The target is bacterial ribonuclease H.

Target sequence: MGTVIIHTDGGCRGNPGKGAWAAIIHDTTGGMKLEIGGSAPHTTNNKMELLAAIEALARLTEPCAVTLISDSTYLVKGMTEWITGWVRRGWKKSDKKPVENRDLWERLIELSKPHRMSWQWVRGHASNPGNERCDVIVNELMDRAHGSSIVRHERQVQ

Starting nanobody sequence: QVQLQESGGGLVQAGGSLRLSCAASGTLSSIPAIGWYRQAPGKQREWVAGILNTGLALYADFVKGRFTISRDNAKNTVFLQMNSLKPEDTAVYYCNRWSFPRSSGRGPWGKGTQVTVSS

Predicted starting complex, target first:
């Protein structure tokens, strides 16, 4: 089972507003590294954090041991602490209201199932190079995106 | 299961070019990723380049800039265009399913196609 490190980030100018997501997929055994990202014209920060993880996991073509590193407490606590309770209670919060972003959470659960996942939180802007690079990509995508257009990023790091 | 077959190798002078073909027996677009690999005598097989079914192409550091991988879904074929060939590129070349993001291949290996680069 291969070992893969994924760094993710999401951001939004206004919440809701224009946003973007980015991820870096790194094969620790072969040194292969891929950057991916995309903009969205009207979204939220939490949706972009979830989408970054979804898009990164969707790229993997076989089961891996995956360490996913994010500065999003929403993403990391959702997958490590909250998901079991949400599923058991039919996707309802303690106040009986529906859990937000259920469709994205369900996609993330499905994409995670084949892998041995380790979800790790890091403090934002704390000199983690992978998360800092994702932040740069997110901001560049938001700078380039106009109106309803979608801008994408895909780059092999050599 | 879709089968992959290599062709297009040969003898070429240093600085020359060759184009290798990886022909699929079925629908190429159903295969998520295809890679080219090579093995020189006495060495381990190594990943050369790969292409995802999305069209994204990735390359090993040693071949960047000289080789181009592409796919033609209508012909069910993946190509490796090799330019500026060097004697150290001499090897048997294989195509196989690629386990992105790793360099390993999956499934049975074909006979390969010999590439020989003379000085």
């Amino acid at each position: 089972m291969g070992t893969v490190i994924i760094h993710t980030d999401g951001g939004c100018r206004g919440n809701p507003g224009k946003g973007a997501w980015a991820a870096i997929i790194h094969d620790t055994t072969g040194g292969m590294k891929l950057e991916i990202g995309g903009s969205a014209p009207h979204t939220t920060n939490n949706k972009m954090e979830l989408l970054a993880a979804i898009e990164a996991l969707a790229r993997l073509t076989e089961p891996c041991a995956v360490t996913l590193i994010s500065d999003s407490t929403y993403l990391v606590k959702g997958m490590t602490e909250w998901i079991t309770g949400w599923v058991r209670r039919g996707w309802k919060k303690s106040d009986k209201k529906p859990v937000e972003n259920r469709d994205l959470w369900e996609r993330l659960i499905e994409l995670s199932k084949p892998h041995r996942m380790s979800w790790q939180w890091v403090r934002g802007h704390a000199s983690n190079p992978g998360n800092e690079r994702c932040d740069v990509i997110v901001n560049e995508l938001m700078d380039r995106a106009h109106g309803s257009s979608i801008v994408r990023h895909e780059r092999q790091v050599q | 299961q879709v089968q992959l077959q290599e062709s297009g190798g040969g003898l070429v002078q240093a600085g020359g070019s060759l184009r290798l073909s990886c022909a699929a027996s079925g629908t190429l677009s159903s295969i998520p990723a295809i890679g080219w690999y090579r093995q020189a005598p006495g060495k381990q097989r190594e990943w050369v380049a790969g292409i995802l079914n999305t069209g994204l192409a990735l390359y090993a550091d040693f071949v960047k800039g000289r080789f181009t991988i592409s796919r033609d879904n209508a012909k069910n074929t993946v190509f490796l265009q090799m330019n500026s060939l060097k004697p150290e590129d001499t090897a048997v070349y294989y195509c196989n399913r690629w386990s992105f993001p790793r360099s390993s291949g999956r499934g049975p290996w074909g006979k390969g196609t010999q590439v020989t680069v003379s000085s």

Every verdict on binding here is a prediction, with structures and outcomes alike computed rather than measured.

## Candidate 1: F100L and R106E

Both swaps fall in the binder's CDR3 loop (numbering is sequential along each chain). F100 rests against target I25, M32, L34 and R59 and forms backbone hydrogen bonds with T61, while binder R106 makes a salt bridge with target E62.

With F100L and R106E introduced, predicted affinity falls sharply, and the starting design remains the running best. No reliable binding arrangement emerges. Leucine offers less surface than phenylalanine and glutamate may repel E62, so either swap could be responsible.

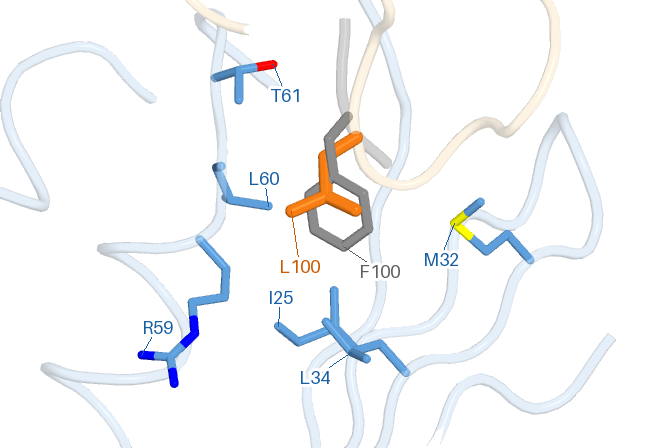
F100L is shown with the old side chain in gray, the new one in orange, and target I25, M32, L34, R59, L60 and T61 in blue. The close-ups each come from a single predicted structure, whose polar contacts are dashed; some don't hold up in repeat predictions, and the text doesn't count them.

## Candidate 2: L58G

In CDR2, L58 leans on Q156 in a target strand. L58G is predicted to give a better binder and becomes the running best.

Glycine only grazes target M32 and Q156, but contacts appear elsewhere: binder A33, W47 and L56 meet target T61, G31 and M32, respectively. Binder F100 loses its backbone-to-backbone hydrogen bond with target T61, and P101 leaves target D27 and L60. Removing the side chain may let the whole nanobody settle differently.

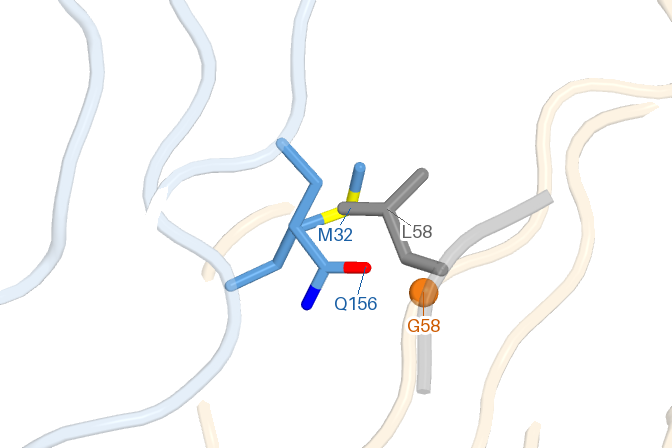
L58G is shown beside target M32 and Q156.

## Candidate 3: R97M

R97, at the start of CDR3, only brushes target E62. R97M is expected to make the nanobody bind worse, and it is dropped.

Methionine finds no lasting contact with the target, and binder A33 comes away from target T61. The arginine may support the loop's shape or supply useful positive charge near E62.

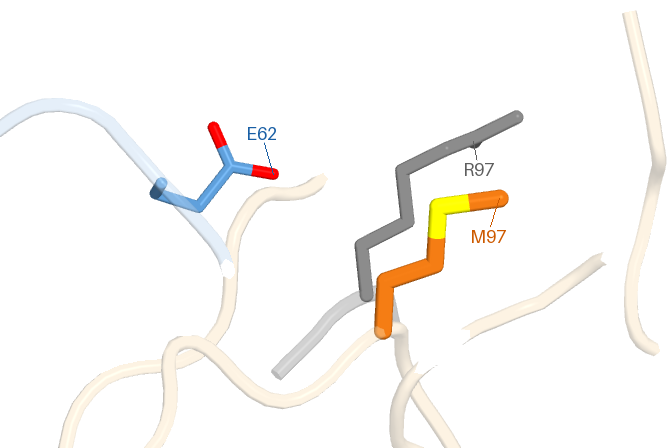
R97M is shown with target E62.

## Candidate 4: Y59W and R102N

Y59 in CDR2 hydrogen-bonds through its backbone to target Q156. R102 in CDR3 lies against target V4 and D27, forming a salt bridge with the latter. Modelled target engagement is greatly reduced relative to the running best, so neither swap is kept.

W59 merely skims target Q156 and Q158. N102 touches target G2 and D27 and hydrogen-bonds to the backbone of T3. Binder S103 gains a backbone hydrogen bond to target D27, while S99 loses its bond to target E62. Losing the positive charge beside D27 is a plausible cost, though the tryptophan may also contribute.

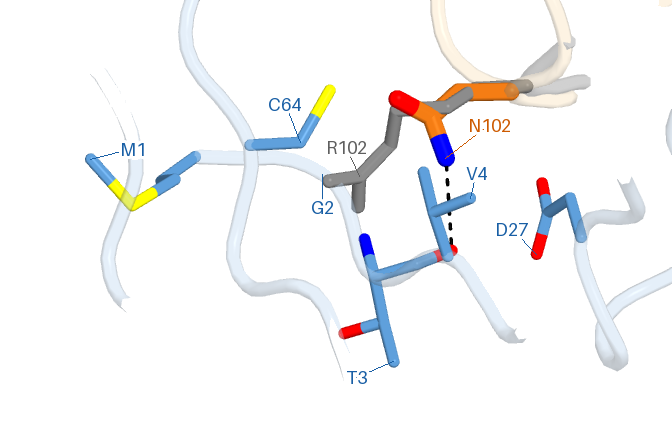
R102N is shown among target residues including G2, T3, V4 and D27.

## Candidate 5: T54G and S103P

T54 in CDR2 has no persistent target contact. S103 in CDR3 hydrogen-bonds to the backbone of target T29 and touches G30. Tighter binding is computed for T54G with S103P, and both enter the running best.

G54 still makes no lasting contact, whereas P103 lies along target D27, T29, G30 and G31. Binder R102 also gains a salt bridge to target E62. Proline may stiffen CDR3 while fitting against this glycine-rich target loop, but its effect cannot be separated from that of T54G.

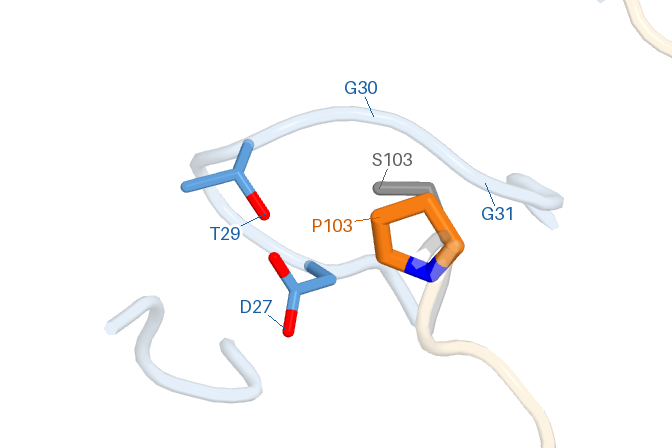
S103P is shown with target D27, T29, G30 and G31.

## Candidate 6: S99Y

S99 in CDR3 touches target E62 and hydrogen-bonds to it. With S99Y introduced, predicted affinity drops steeply, and serine stays.

Tyrosine keeps the contact with E62 but lacks the hydrogen bond. Binder F100 and P101 recover the contacts they lost with L58G, while W47 leaves target G31 and both L56 and F100 leave target M32. The large ring probably pushes the binder into a less favorable position.

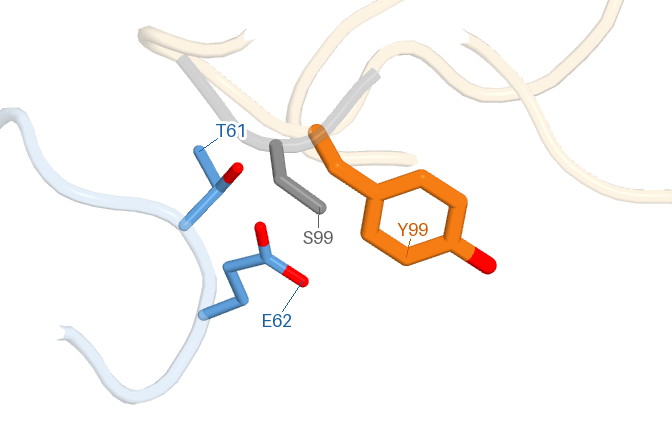
S99Y is shown beside target T61 and E62.

## Candidate 7: R106N

R106 in CDR3 sits against target E62 and pairs with its charge. R106N is predicted to give a worse binder and is set aside.

Asparagine still touches E62 and forms a hydrogen bond with it. Because this swap comes alone, it suggests that a neutral polar group cannot fully replace the salt bridge.

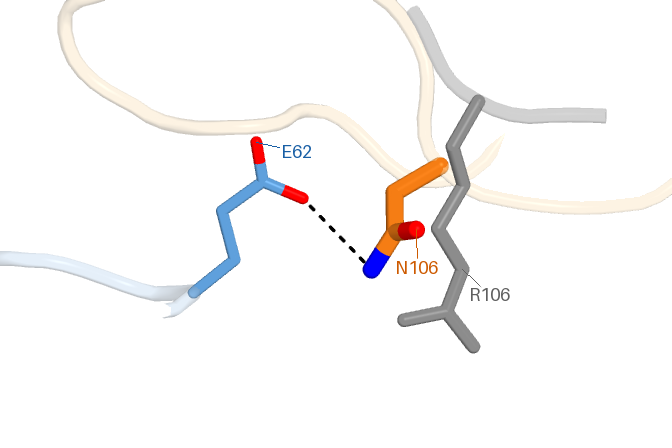
R106N is shown with target E62.

## Candidate 8: P101E

P101 in CDR3 nestles against target V4, I25 and H26, and its backbone hydrogen-bonds to that of target M32. P101E is expected to make the nanobody bind far worse, so proline is retained.

The variant has no dependable modelled placement. A likely reason is that glutamate brings a charge into a largely nonpolar site near target D27 and E62, both acidic, while removing proline's restraint on the loop.

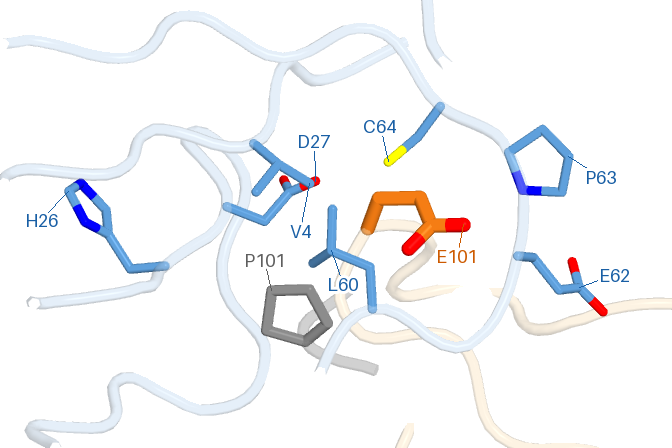
P101E is laid onto the earlier design's pose, near target V4, H26, D27, L60 and E62.

## Candidate 9: S99A

This swap removes the hydroxyl from CDR3's S99, a hydrogen-bond partner of target E62. Predicted engagement is reduced relative to the running best, which stays unchanged.

Alanine touches E62 without bonding to it, and binder R102 loses its salt bridge to the same residue. Both alanine and tyrosine give up the hydrogen bond, which suggests that it matters, and tyrosine's bulk may explain its larger penalty.

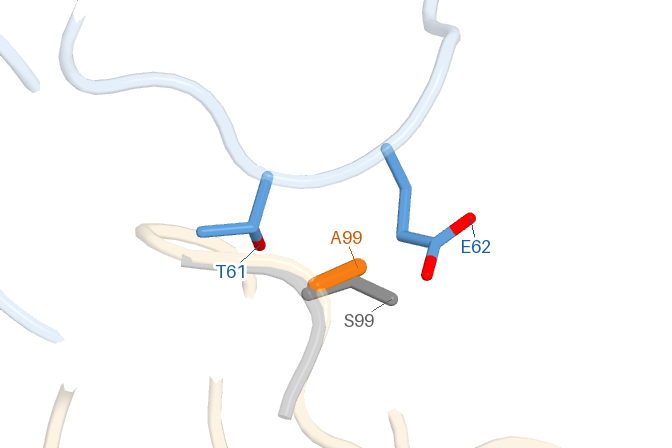
S99A is shown beside target T61 and E62.

## Candidate 10: P32F and G58R

P32 in CDR1 rests on target T61, and G58 in CDR2 grazes target M32 and Q156. Much weaker binding is computed for P32F with G58R, and both are discarded.

The predicted complex is too uncertain to assign contacts. Both swaps add considerable bulk, so crowding at either site is a reasonable guess.

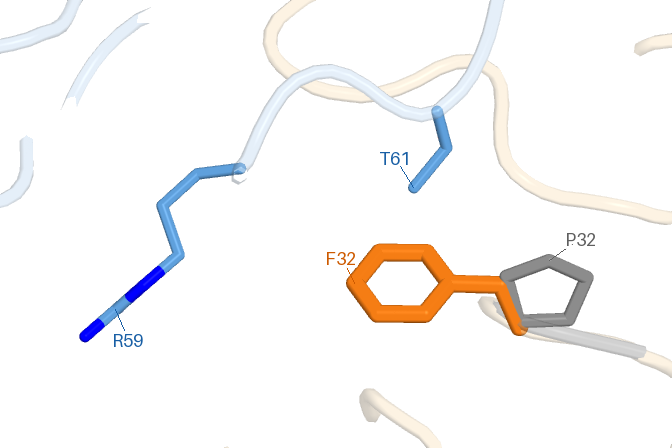
P32F is laid onto the earlier design's pose, with target R59 and T61.

## Candidate 11: A57V

A57 in CDR2 makes only glancing contact with target M32 and Q156. With A57V introduced, predicted affinity rises, and the swap joins the running best.

Valine touches the same residues just as lightly, so the contacts do not explain the gain.

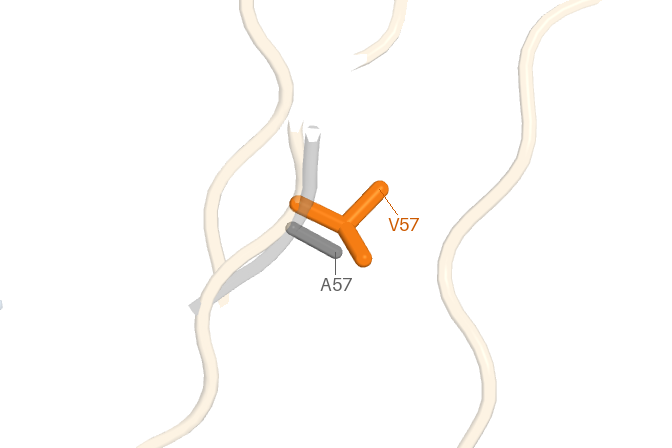
A57V is shown with no target residue close enough to be drawn.

## Candidate 12: V57Y and R102M

V57 in CDR2 skims target M32 and Q156, while R102 in CDR3 now simply lies against target V4 and D27. V57Y with R102M is predicted to give a far worse binder, and neither is carried forward.

Y57 stays at the margin, and M102 touches target G2, V4, D27 and C64. Elsewhere, binder A33 leaves target T61, W47 leaves target M32, and Y59 loses its backbone hydrogen bond to target Q156. Tyrosine's bulk may displace CDR2, or the missing charge at 102 may weaken attraction to this acidic patch.

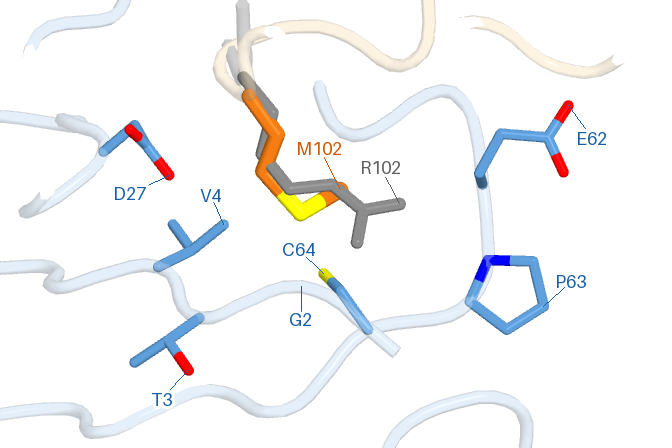
R102M is shown among target residues including G2, V4, D27, E62 and C64.

## Candidate 13: G58Y and P101L

G58 in CDR2 scarcely reaches target M32 and Q156. P101 in CDR3 sits on target V4, I25 and H26, with its backbone bonded to M32. Together, G58Y and P101L are expected to make the nanobody bind much worse, and the running best stands.

No trustworthy arrangement is found. Leucine is nonpolar but lacks proline's ring, and tyrosine restores bulk where removing it helped. Either could disturb the fit.

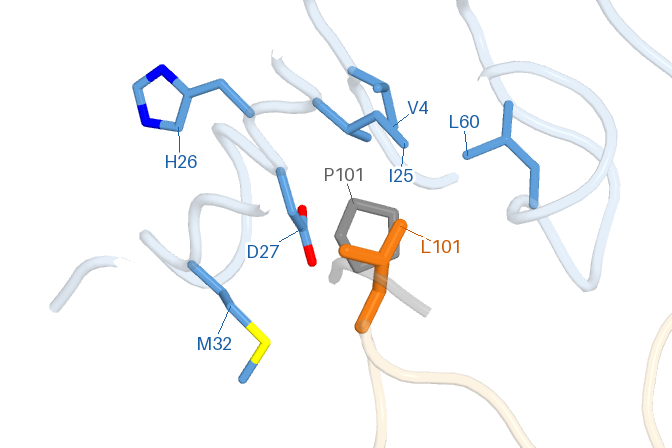
P101L is shown with target V4, I25, H26, D27, M32 and L60.

## Candidate 14: P101W and R106K

These CDR3 swaps replace the proline lying on target V4, I25 and H26 and the arginine paired with target E62. Modelled engagement is far below that of the running best, so both are dropped.

The binder cannot be placed with confidence. Lysine preserves the positive charge, which makes the much larger tryptophan the likelier cause, although neither swap is tested alone.

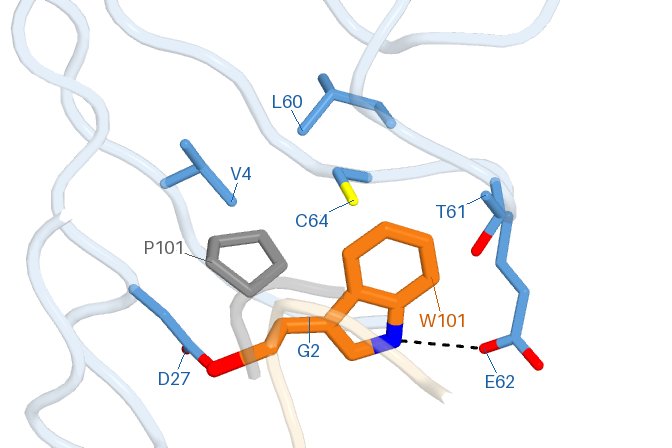
P101W is shown among target residues including V4, D27, L60, T61 and E62.

## Candidate 15: L52V and R102K

L52 in CDR2 lightly brushes target T61, and R102 in CDR3 lies against target V4 and D27. Tighter binding is computed for L52V with R102K, and the pair enters the running best.

V52 remains at the edge of T61. K102 forms a salt bridge with target D27, touches C64 and hydrogen-bonds to the backbone of G2. Lysine may position its charge better here than arginine does, though L52V could share the credit.

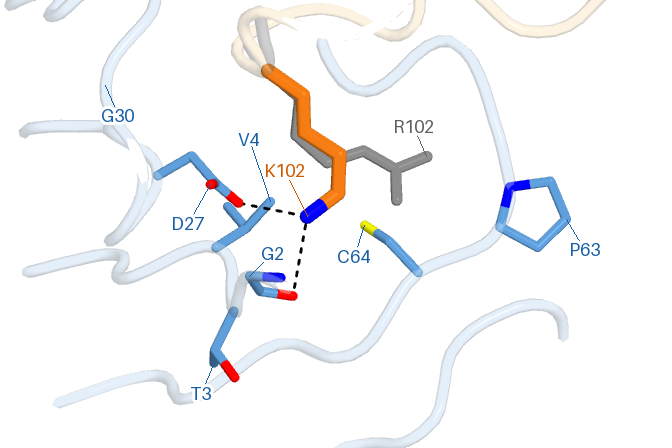
R102K is shown among target residues including G2, V4, D27 and C64.

## Candidate 16: P103H

P103 in CDR3 lies along target D27, T29, G30 and G31. With P103H introduced, predicted affinity falls sharply, and proline is kept.

No convincing complex emerges. Histidine is larger and leaves the backbone freer, which may spoil the close fit against the target loop.

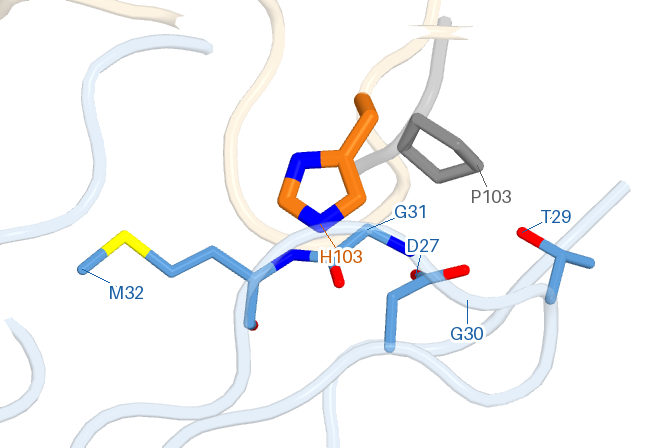
P103H is laid onto the earlier design's pose, with target D27, T29, G30, G31 and M32.

## The overall best and what the target favors

Candidate 15 is the overall best, with far better predicted binding than the starting design. It carries L52V, T54G, A57V, L58G, R102K and S103P.

Final sequence: QVQLQESGGGLVQAGGSLRLSCAASGTLSSIPAIGWYRQAPGKQREWVAGIVNGGLVGYADFVKGRFTISRDNAKNTVFLQMNSLKPEDTAVYYCNRWSFPKPSGRGPWGKGTQVTVSS

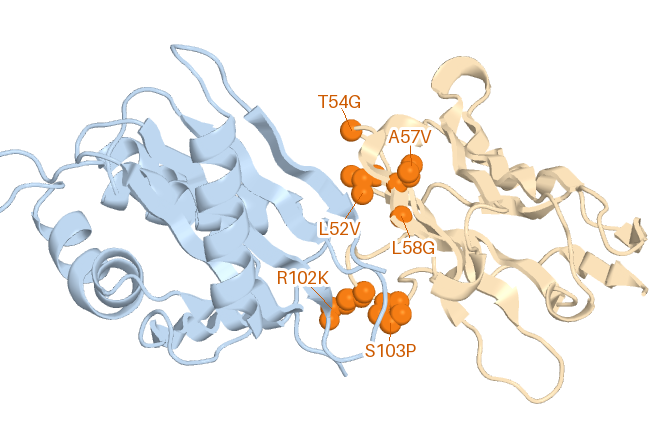
The final complex is shown with the target in pale blue, the binder in pale orange and the side chains that differ from the start as orange spheres.

CDR3 carries most of this confidently modelled interface. The predictions favor keeping aromatic F100 against target I25, M32, L34, R59 and L60, and compact, rigid P101 against target V4, I25 and H26. They also favor a positive side chain at binder 102, preferably lysine, beside target D27, and proline at 103 along the target's T29 to G31 loop. Near target E62, single swaps support a small hydroxyl at binder 99 and arginines at 97 and 106, although in the final model S99 and R106 touch E62 without their earlier polar bonds.

Around this core, binder P32 and A33 meet target T61, the hydrophobic W47 and L56 cover target M32, and the backbone of Y59 bonds to target Q156. In CDR2, the predictions favor glycine at 58 and valine at 57. They argue against an acid at binder 101, large rings at 99 or 103, and loss of charge at 97 or 106. Extra bulk at 32, 57, 58, 59 or 101 and a neutral residue at 102 also look unfavorable, though that evidence comes mostly from paired swaps.